# Notebook: a nanobody against scallop-family fatty acid-binding protein

The target is the muscle fatty acid-binding protein from Pectinidae, and the binder is a nanobody. Residues are numbered sequentially along each chain.

Target sequence: MAVLNGKWKLASVDNFAPYLDAIGASGEDKQRGLQGLSADHNIVQEITIDGTSVTIKTTTPLGSTESKATIGQEADQKSMDGRDLKVTYTIDGNSLVESQTGAYTSTNTRSVSGSEMIMTMTSGGVTTTRKYNKQ

Starting nanobody: QVQLVESGGGLVQAGGSLRLSCTASGRTSDIEVMAWFRQAPGKEREFLATVYWSSGTTYYMDSVKGRFTISRDKGKNTVYLQMDSLKPEDTAVYYCTAVLRGLILIGYWGQGTQVTVSS

Co-folded model of the target and the binder:
Amino acid sequence: MAVLNGKWKLASVDNFAPYLDAIGASGEDKQRGLQGLSADHNIVQEITIDGTSVTIKTTTPLGSTESKATIGQEADQKSMDGRDLKVTYTIDGNSLVESQTGAYTSTNTRSVSGSEMIMTMTSGGVTTTRKYNKQ
Amino acid sequence: QVQLVESGGGLVQAGGSLRLSCTASGRTSDIEVMAWFRQAPGKEREFLATVYWSSGTTYYMDSVKGRFTISRDKGKNTVYLQMDSLKPEDTAVYYCTAVLRGLILIGYWGQGTQVTVSS
């Protein structure tokens, strides 16, 4: 788990538009996301895992988000488009698994391979992959 | 609810300058960023520049970096886009958007202001 700690800069994105469709994002909000959350921008995800405490801060050109939780404990959070979610973080081997339910269901997984963090997000059978480099 | 009104567009010769303004009204206390997009005829809206409302931190697309400057006046709830060295390719409707804290995919849009750069 400590291997995930640090600042990670987005380097590549695959299949994000279909994922946004799968979670129900549409119209101008989807287009703002595609334009603002692409690998062309300085998007930084800062991960802090300390014991059972998880804090994930993401800074983008369109603003910032923060997910703060205790591993294994369900928390109420808002999606990026303001909808209600229940979020639980678990550890599966060397992966941090974020389970989202509520307005939509998504399984978001973070793992490290070498100097790269691979984040996958899956909803409705649609998977997007976002790869980050250590900063 | 936030309302945004852009102004300052117009016709300008290539190489010229314009300054766009966008004033936010309504429930503005939760605005985290304000940003400028543009939409040329037949194209999708294109992100240009953003400013974080509290810190003043800015970010620019490479296509406009060095030519465009975003700034804000918190007292007037207004964001500006100073556009210098304008090119015919900058012809578009320019839109202001405001994004609330934690809600990256949801924001408010203005009605747009036309910028036309003649060769």

Everything said here about structure and binding is computed from models; no experiment has tested any of it.

## 1. I106S

The best design so far is the starting nanobody. The change falls in CDR3, where the binder's Ile106 packs against the target's Asp81.

As a result of I106S, predicted affinity increases, and the mutant becomes the best design so far. Ser106 still packs on Asp81, although the neighboring Leu105 loses a backbone hydrogen bond to the target's Arg32. A likely reason is polarity: a small hydroxyl side chain suits an acidic neighbor better than a greasy one does.

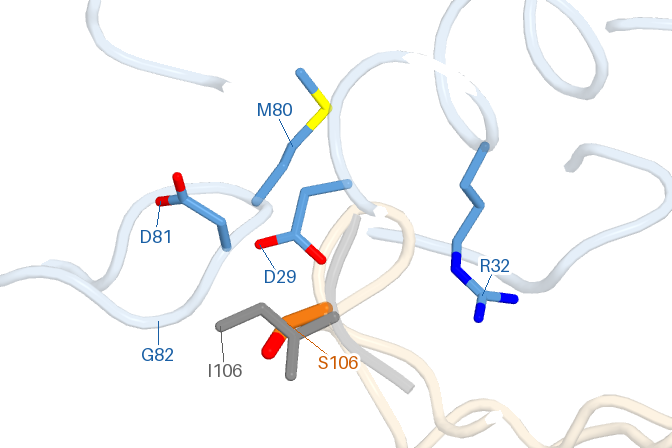
Close-up of I106S, with the old side chain in gray, the new one in orange and target residues including Arg32, Met80 and Asp81 in blue. The close-ups each come from a single predicted structure, whose polar contacts are dashed; some don't hold up in repeat predictions, and the text doesn't count them.

## 2. L103Q

Leu103, also in CDR3, makes only slight contact with the target's Ser79, Met80, Asp81 and Gly82. The change swaps it for a polar side chain of similar length.

Following L103Q, the modeled complex shows impaired binding, so the best design so far stays in place. Gln103 packs on Gly82, and Leu105 gains packing on Leu37, while the binder's Arg45 loses a backbone hydrogen bond to Gln35. These mixed shifts don't clearly explain the decline.

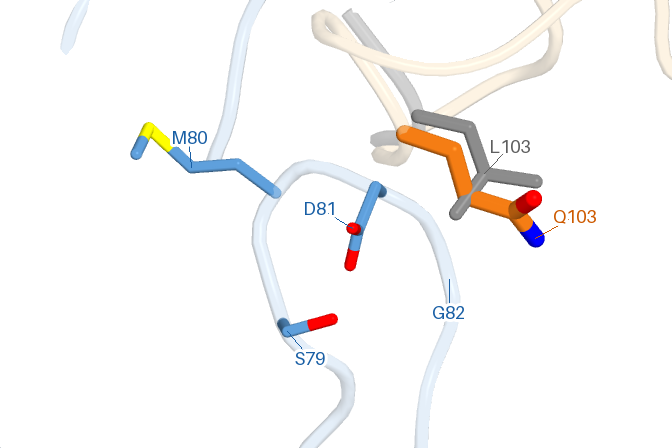
Close-up of L103Q beside target residues Ser79, Met80, Asp81 and Gly82.

## 3. Y52P and S106T

Two changes come together. In CDR2, the side chain of Tyr52 hydrogen-bonds to the backbone of the target's Thr60 and Gly63, and it packs on Gly63. In CDR3, Ser106 packs on Asp81.

Y52P with S106T vs. the best design so far, in predicted binding: advantage to the best design so far, which is kept. Pro52 has no lasting contact with the target. Thr106 keeps its packing on Asp81 and adds a hydrogen bond to Asp29. The loss of the aromatic ring at 52 probably matters, but the pair can't be separated here.

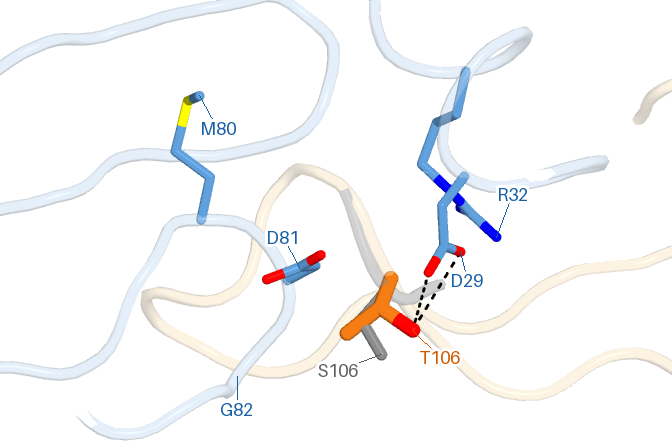
Close-up of S106T beside target residues Asp29, Arg32, Met80, Asp81 and Gly82.

## 4. I104V and L105Q

Both changes sit in CDR3. Ile104 packs on the target's Leu37, Leu62, Gly63, Ser64, Thr65 and Met80, and Leu105 packs on Met80 and Asp81. Each also pairs with Met80, backbone to backbone.

If I104V and L105Q are engineered into this binder, the target is predicted to find it a looser partner. The best design so far is unchanged. Val104 gives up only Leu37, and Gln105 even adds packing on Gly33 and Leu37; both backbone pairings survive. Contacts alone don't account for the loss, though placing a polar side chain where leucine was may contribute.

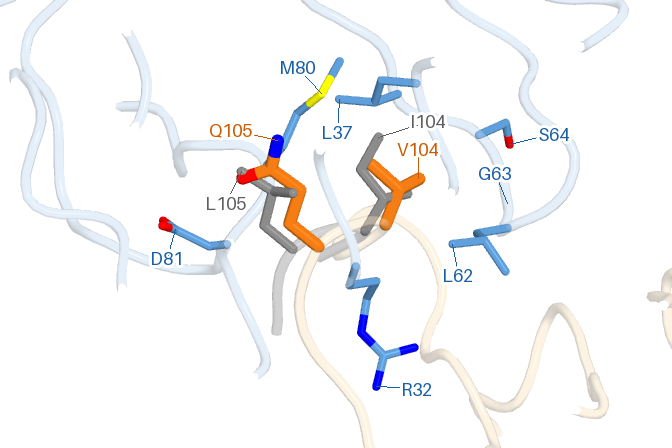
Close-up of I104V and L105Q beside target residues including Leu37, Leu62, Met80 and Asp81.

## 5. L103W

Position 103 comes up again, this time with a large aromatic side chain replacing Leu103 and its slight contacts with Ser79 through Gly82.

When L103W is introduced into the best design so far, predicted binding to the target declines, and the mutant is set aside. Trp103 packs on Gly82. Elsewhere, the binder's Phe37 gains packing on Arg32 and its Arg45 gains packing on Glu28. The model shows more contact but weaker expected binding, and the contacts offer no explanation.

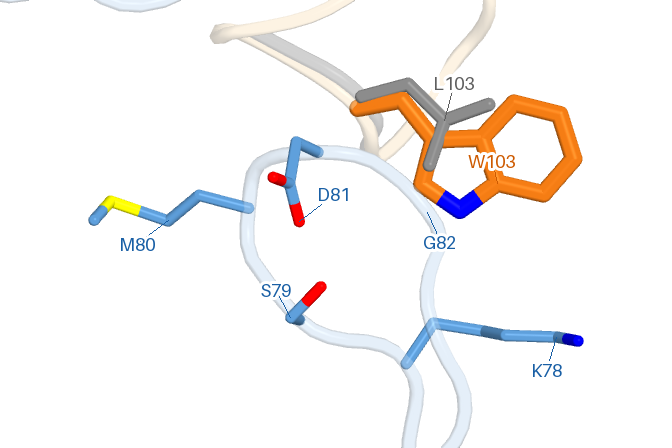
Close-up of L103W beside target residues Lys78, Ser79, Met80, Asp81 and Gly82.

## 6. L105I and S106E

Leu105 packs on Met80 and Asp81 and pairs with the Met80 backbone; Ser106 packs on Asp81. One change reshapes a greasy side chain, and the other brings in a negative charge.

As a result of L105I and S106E, predicted affinity decreases sharply, so neither is carried forward. Ile105 reaches more of the target, adding Asp29, Gly33 and Leu37 as well as a backbone hydrogen bond to Arg32. Glu106 still sits against Asp81, and repulsion between the two acids is a plausible cause, though the pair was tested only together.

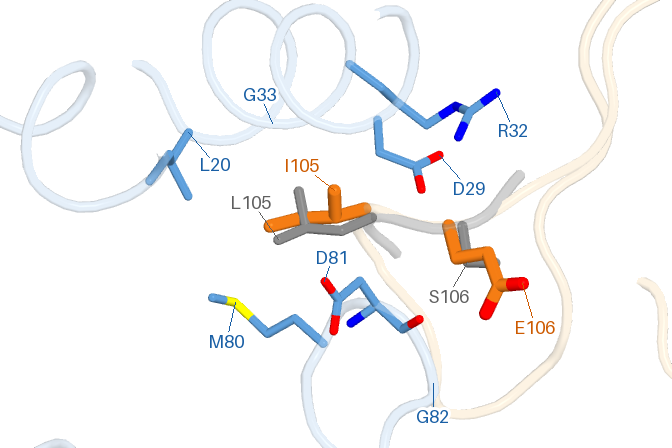
Close-up of L105I and S106E beside target residues including Asp29, Arg32, Met80 and Asp81.

## 7. E32T and L103F

In CDR1, the side chain of Glu32 hydrogen-bonds to both the side chain and the backbone of the target's Ser64, and it packs on Gly63 and Ser64. In CDR3, Leu103 lightly touches Ser79 through Gly82. Both change at once.

Following E32T and L103F, the modeled complex shows impaired binding, and the best design so far holds its place. Thr32 makes no steady contact, whereas Phe103 packs on Lys78, Asp81 and Gly82. The shorter Thr32 gives up the hydrogen bonds to Ser64, a likely part of the loss, but the share due to L103F is unknown.

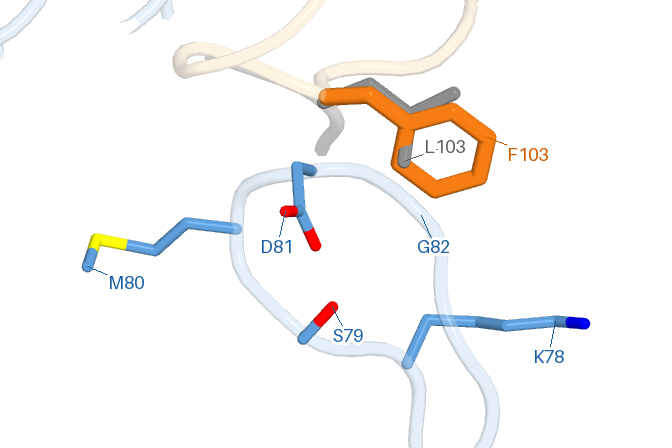
Close-up of L103F beside target residues Lys78, Ser79, Met80, Asp81 and Gly82.

## 8. L105Y

Here Leu105 changes alone. It packs on Met80 and Asp81 and pairs with the Met80 backbone.

L105Y vs. the best design so far, in predicted binding: advantage to the best design so far, which remains. Tyr105 keeps the old contacts, adds Leu20, Gly33 and Leu37, and gains a backbone hydrogen bond to Arg32. The longer contact list doesn't explain the poorer result; the bulk of the ring may carry a cost that contacts don't show.

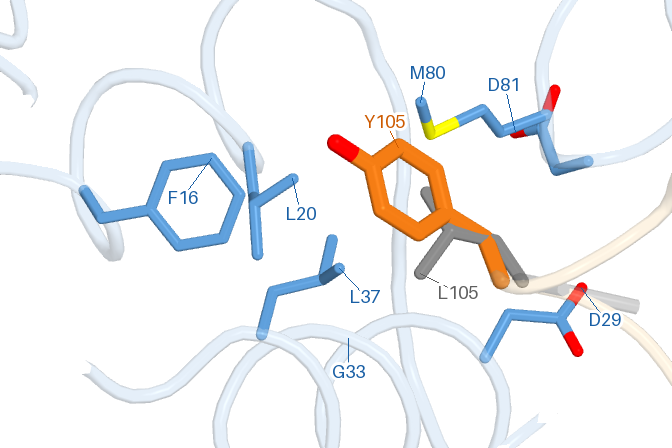
Close-up of L105Y beside target residues including Leu20, Leu37, Met80 and Asp81.

## 9. V99I and L100P

These neighbors lie early in CDR3. Val99 only grazes the target's Arg32 and Leu62, and Leu100 has no steady contact.

If V99I and L100P are engineered into this binder, the target is predicted to find it a tighter partner. The mutant becomes the best design so far. Ile99 now packs on Arg32 and Leu62, Pro100 still touches nothing steadily, and Arg45 gains packing on Glu28. The larger greasy side chain at 99 may help by filling space near Leu62, but the two changes aren't separated.

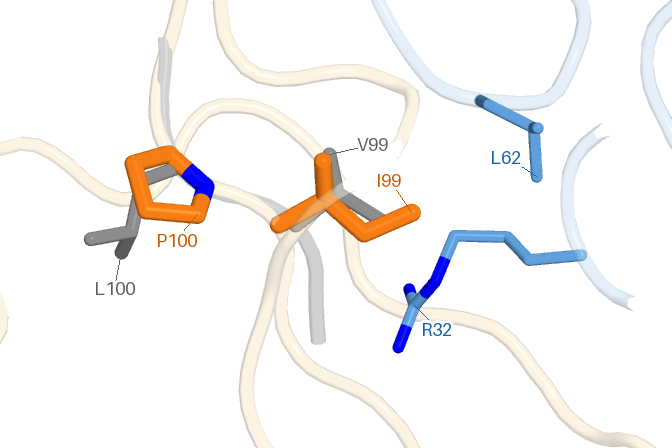
Close-up of V99I and L100P beside target residues Arg32 and Leu62.

## 10. Y52L and T97K

Tyr52 hydrogen-bonds through its side chain to the backbone of Thr60 and Gly63 and packs on Gly63. Thr97, in CDR3, hydrogen-bonds to the target's Arg32.

When Y52L and T97K are introduced into the best design so far, predicted binding to the target declines steeply, and both are dropped. Leu52 has no steady contact. Lys97 sits near Arg32, so like charges probably repel. Phe47 also loses its packing on His41 and Pro61, and Ile104 loses Leu37. The two changes can't be weighed separately.

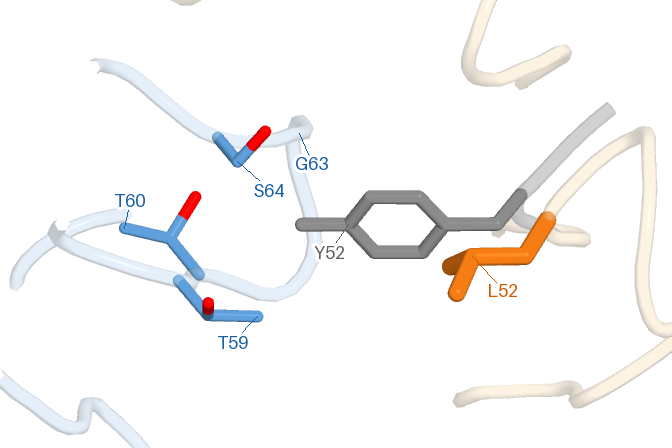
Close-up of Y52L beside target residues Thr59, Thr60, Gly63 and Ser64.

## 11. L103Y

Leu103, with its light touch on Ser79 through Gly82, is replaced by tyrosine.

As a result of L103Y, predicted affinity decreases, and leucine stays. Tyr103 packs on Gly82, as Gln103 and Trp103 did in their own mutants. The modeled contact again fails to explain the loss.

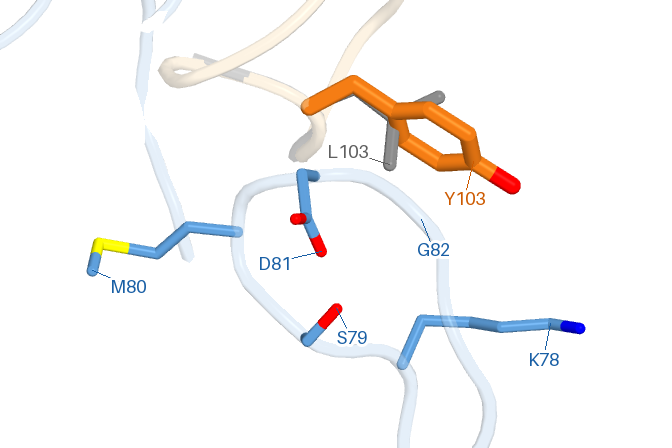
Close-up of L103Y beside target residues Lys78, Ser79, Met80, Asp81 and Gly82.

## 12. I104V

This change was seen earlier alongside L105Q and is now alone. Ile104 packs on Leu37, Leu62, Gly63, Thr65 and Met80 and pairs with the Met80 backbone.

Following I104V, the modeled complex shows essentially unchanged binding, and the best design so far is kept. Val104 loses Leu37 but holds everything else. The two side chains are both greasy and differ little in size, which fits the tie.

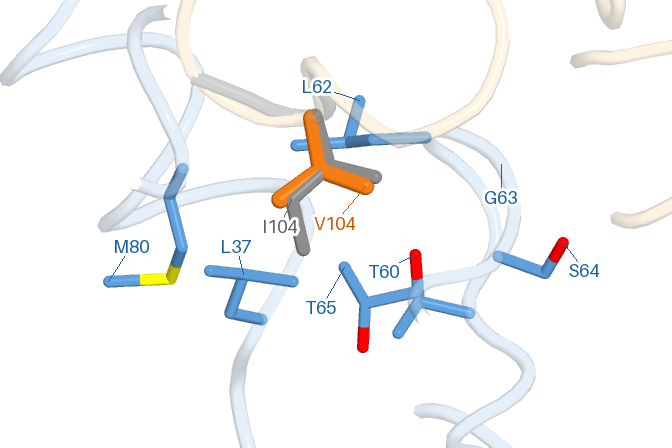
Close-up of I104V beside target residues including Leu37, Leu62, Gly63 and Met80.

## 13. Y108I

Tyr108, near the end of CDR3, has no steady contact with the target.

Y108I vs. the best design so far, in predicted binding: about a tie, so the design is not replaced. Ile108 doesn't touch the target steadily either, which is consistent with the small effect.

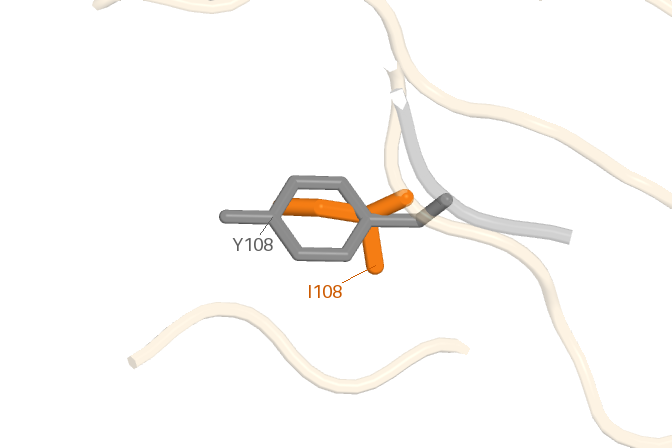
Close-up of Y108I, with no target residue close enough to be drawn.

## 14. S106I

Ser106 packs on Asp81. This change puts back the isoleucine of the starting nanobody, now in the company of Ile99 and Pro100.

If S106I is engineered into this binder, the target is predicted to find it a much looser partner, and serine stays. The model gives no reliable placement for this mutant, so its contacts can't be read. The direction agrees with the first mutant: a greasy side chain appears poorly suited beside Asp81.

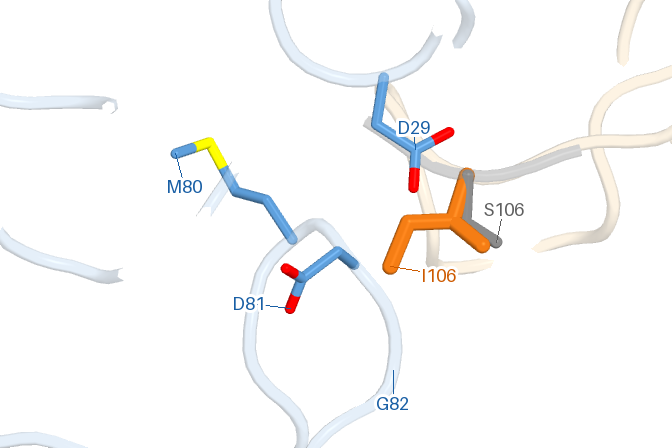
Close-up of S106I laid onto the earlier design's pose, beside target residues Asp29, Met80, Asp81 and Gly82.

## 15. Y52F and T97A

Y52F removes only the hydroxyl of Tyr52, which hydrogen-bonds to the backbone of Thr60 and Gly63. T97A removes the side chain that hydrogen-bonds to Arg32.

When Y52F and T97A are introduced into the best design so far, predicted binding to the target holds roughly steady, and the design is kept. Phe52 packs on Pro61 and Gly63; Ala97 has no steady contact. Leu105 gains packing on Arg32, and Ser106 gains a backbone hydrogen bond to it, while Phe47 loses His41 and Trp109 loses Glu28. Keeping the aromatic ring at 52 may offset the lost hydrogen bonds.

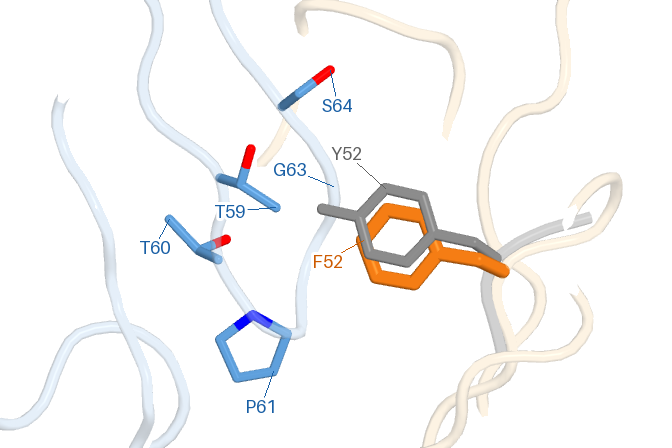
Close-up of Y52F beside target residues including Thr60, Pro61 and Gly63.

## 16. E32Y and V33I

Both changes are in CDR1. Glu32 hydrogen-bonds to the side chain and backbone of Ser64 and packs on Gly63 and Ser64; Val33 packs on Leu62 and Gly63.

As a result of E32Y and V33I, predicted affinity decreases greatly, and neither is adopted. Tyr32 retains only Gly63, and Ile33 only Leu62. The binder's Gly102 also loses its backbone pairing with Ser64. Losing Glu32's hydrogen bonds is a likely contributor, but V33I is not isolated.

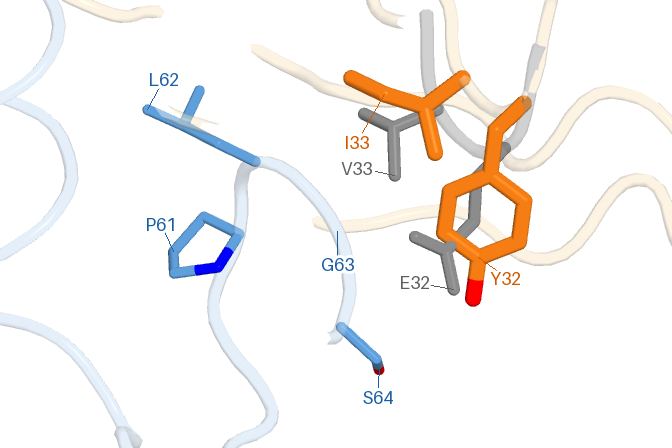
Close-up of E32Y and V33I beside target residues Pro61, Leu62, Gly63 and Ser64.

## 17. Y108F

Tyr108, without steady target contact, loses its hydroxyl.

Following Y108F, the modeled complex shows much the same binding, and the best design so far remains. Phe108 just brushes Arg32. As with isoleucine here, a side chain at the edge of the interface has little to gain or lose.

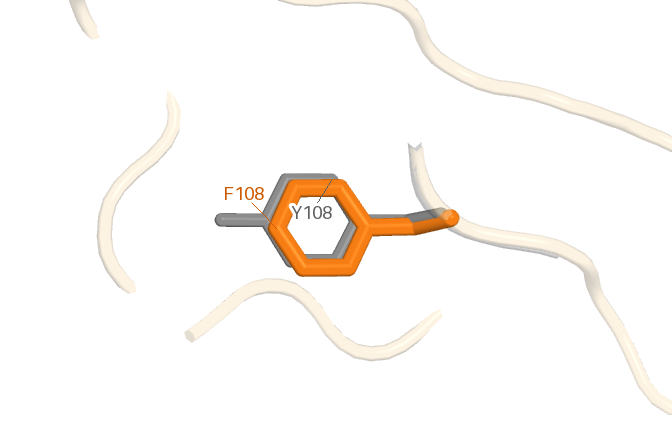
Close-up of Y108F, with no target residue close enough to be drawn.

## 18. Y52R and I99L

Tyr52 hydrogen-bonds to the backbone of Thr60 and Gly63 and packs on Gly63; Ile99 packs on Arg32 and Leu62.

Y52R with I99L vs. the best design so far, in predicted binding: strong advantage to the best design so far, which is kept. Arg52 still hydrogen-bonds to the Thr60 backbone but loses Gly63, and Leu99 keeps both of Ile99's contacts. Loss of the aromatic ring is the likelier cause, though I99L could contribute.

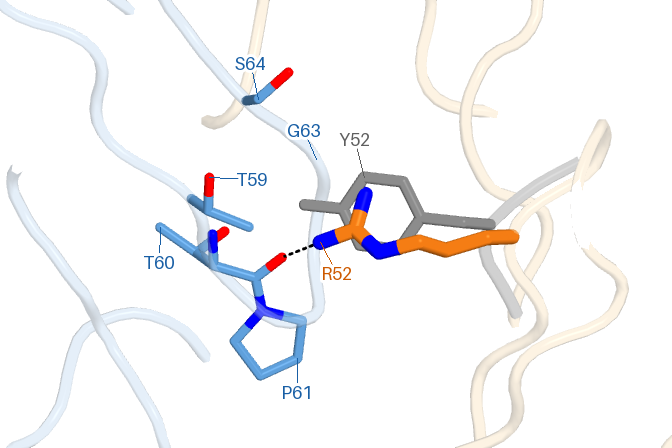
Close-up of Y52R beside target residues including Thr60, Pro61 and Gly63.

## The best design overall

The best design carries I106S, V99I and L100P, and it is predicted to bind far better than the starting nanobody.

Final nanobody: QVQLVESGGGLVQAGGSLRLSCTASGRTSDIEVMAWFRQAPGKEREFLATVYWSSGTTYYMDSVKGRFTISRDKGKNTVYLQMDSLKPEDTAVYYCTAIPRGLILSGYWGQGTQVTVSS

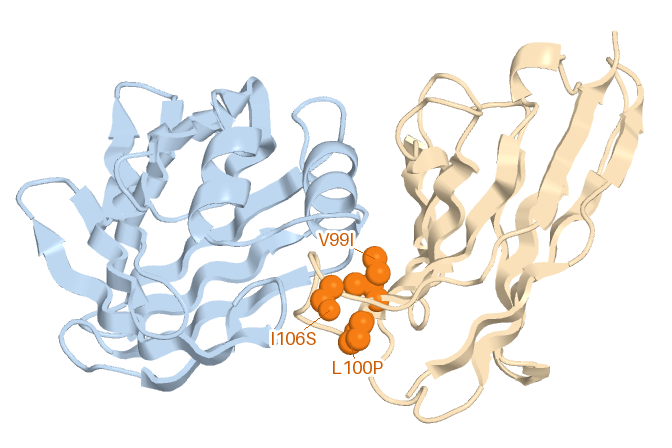
The whole final complex, with the target in pale blue, the binder in pale orange and the side chains that differ from the start as orange spheres.

## What this target wants from a binder

The predictions favor a nanobody that grips the target's loop from Thr60 to Ser64 and its strand edge around Met80 and Asp81.

At 32, they favor a glutamate that hydrogen-bonds to Ser64; both replacements did worse, each alongside another change. At 52, they favor an aromatic ring: phenylalanine passed together with T97A, while proline, leucine and arginine each belonged to a losing pair. At 97, the hydrogen bond to Arg32 looks dispensable, but a positive charge there is best avoided.

Within CDR3, isoleucine at 99 with proline at 100 is favored as a pair. Leucine is preferred at 103 and 105, where added contact never brought a predicted gain; the evidence is cleanest for 103 against glutamine, tryptophan and tyrosine, and for 105 against tyrosine. Position 104 accepts isoleucine or valine. At 106, a small polar serine suits Asp81, isoleucine does not, and glutamate is a likely charge clash. Position 108 matters little.

Arg45, which forms a salt bridge with Glu28, and Phe47, which packs on His41 and Pro61, also help form the modeled interface. Neither was changed, so their importance remains an inference.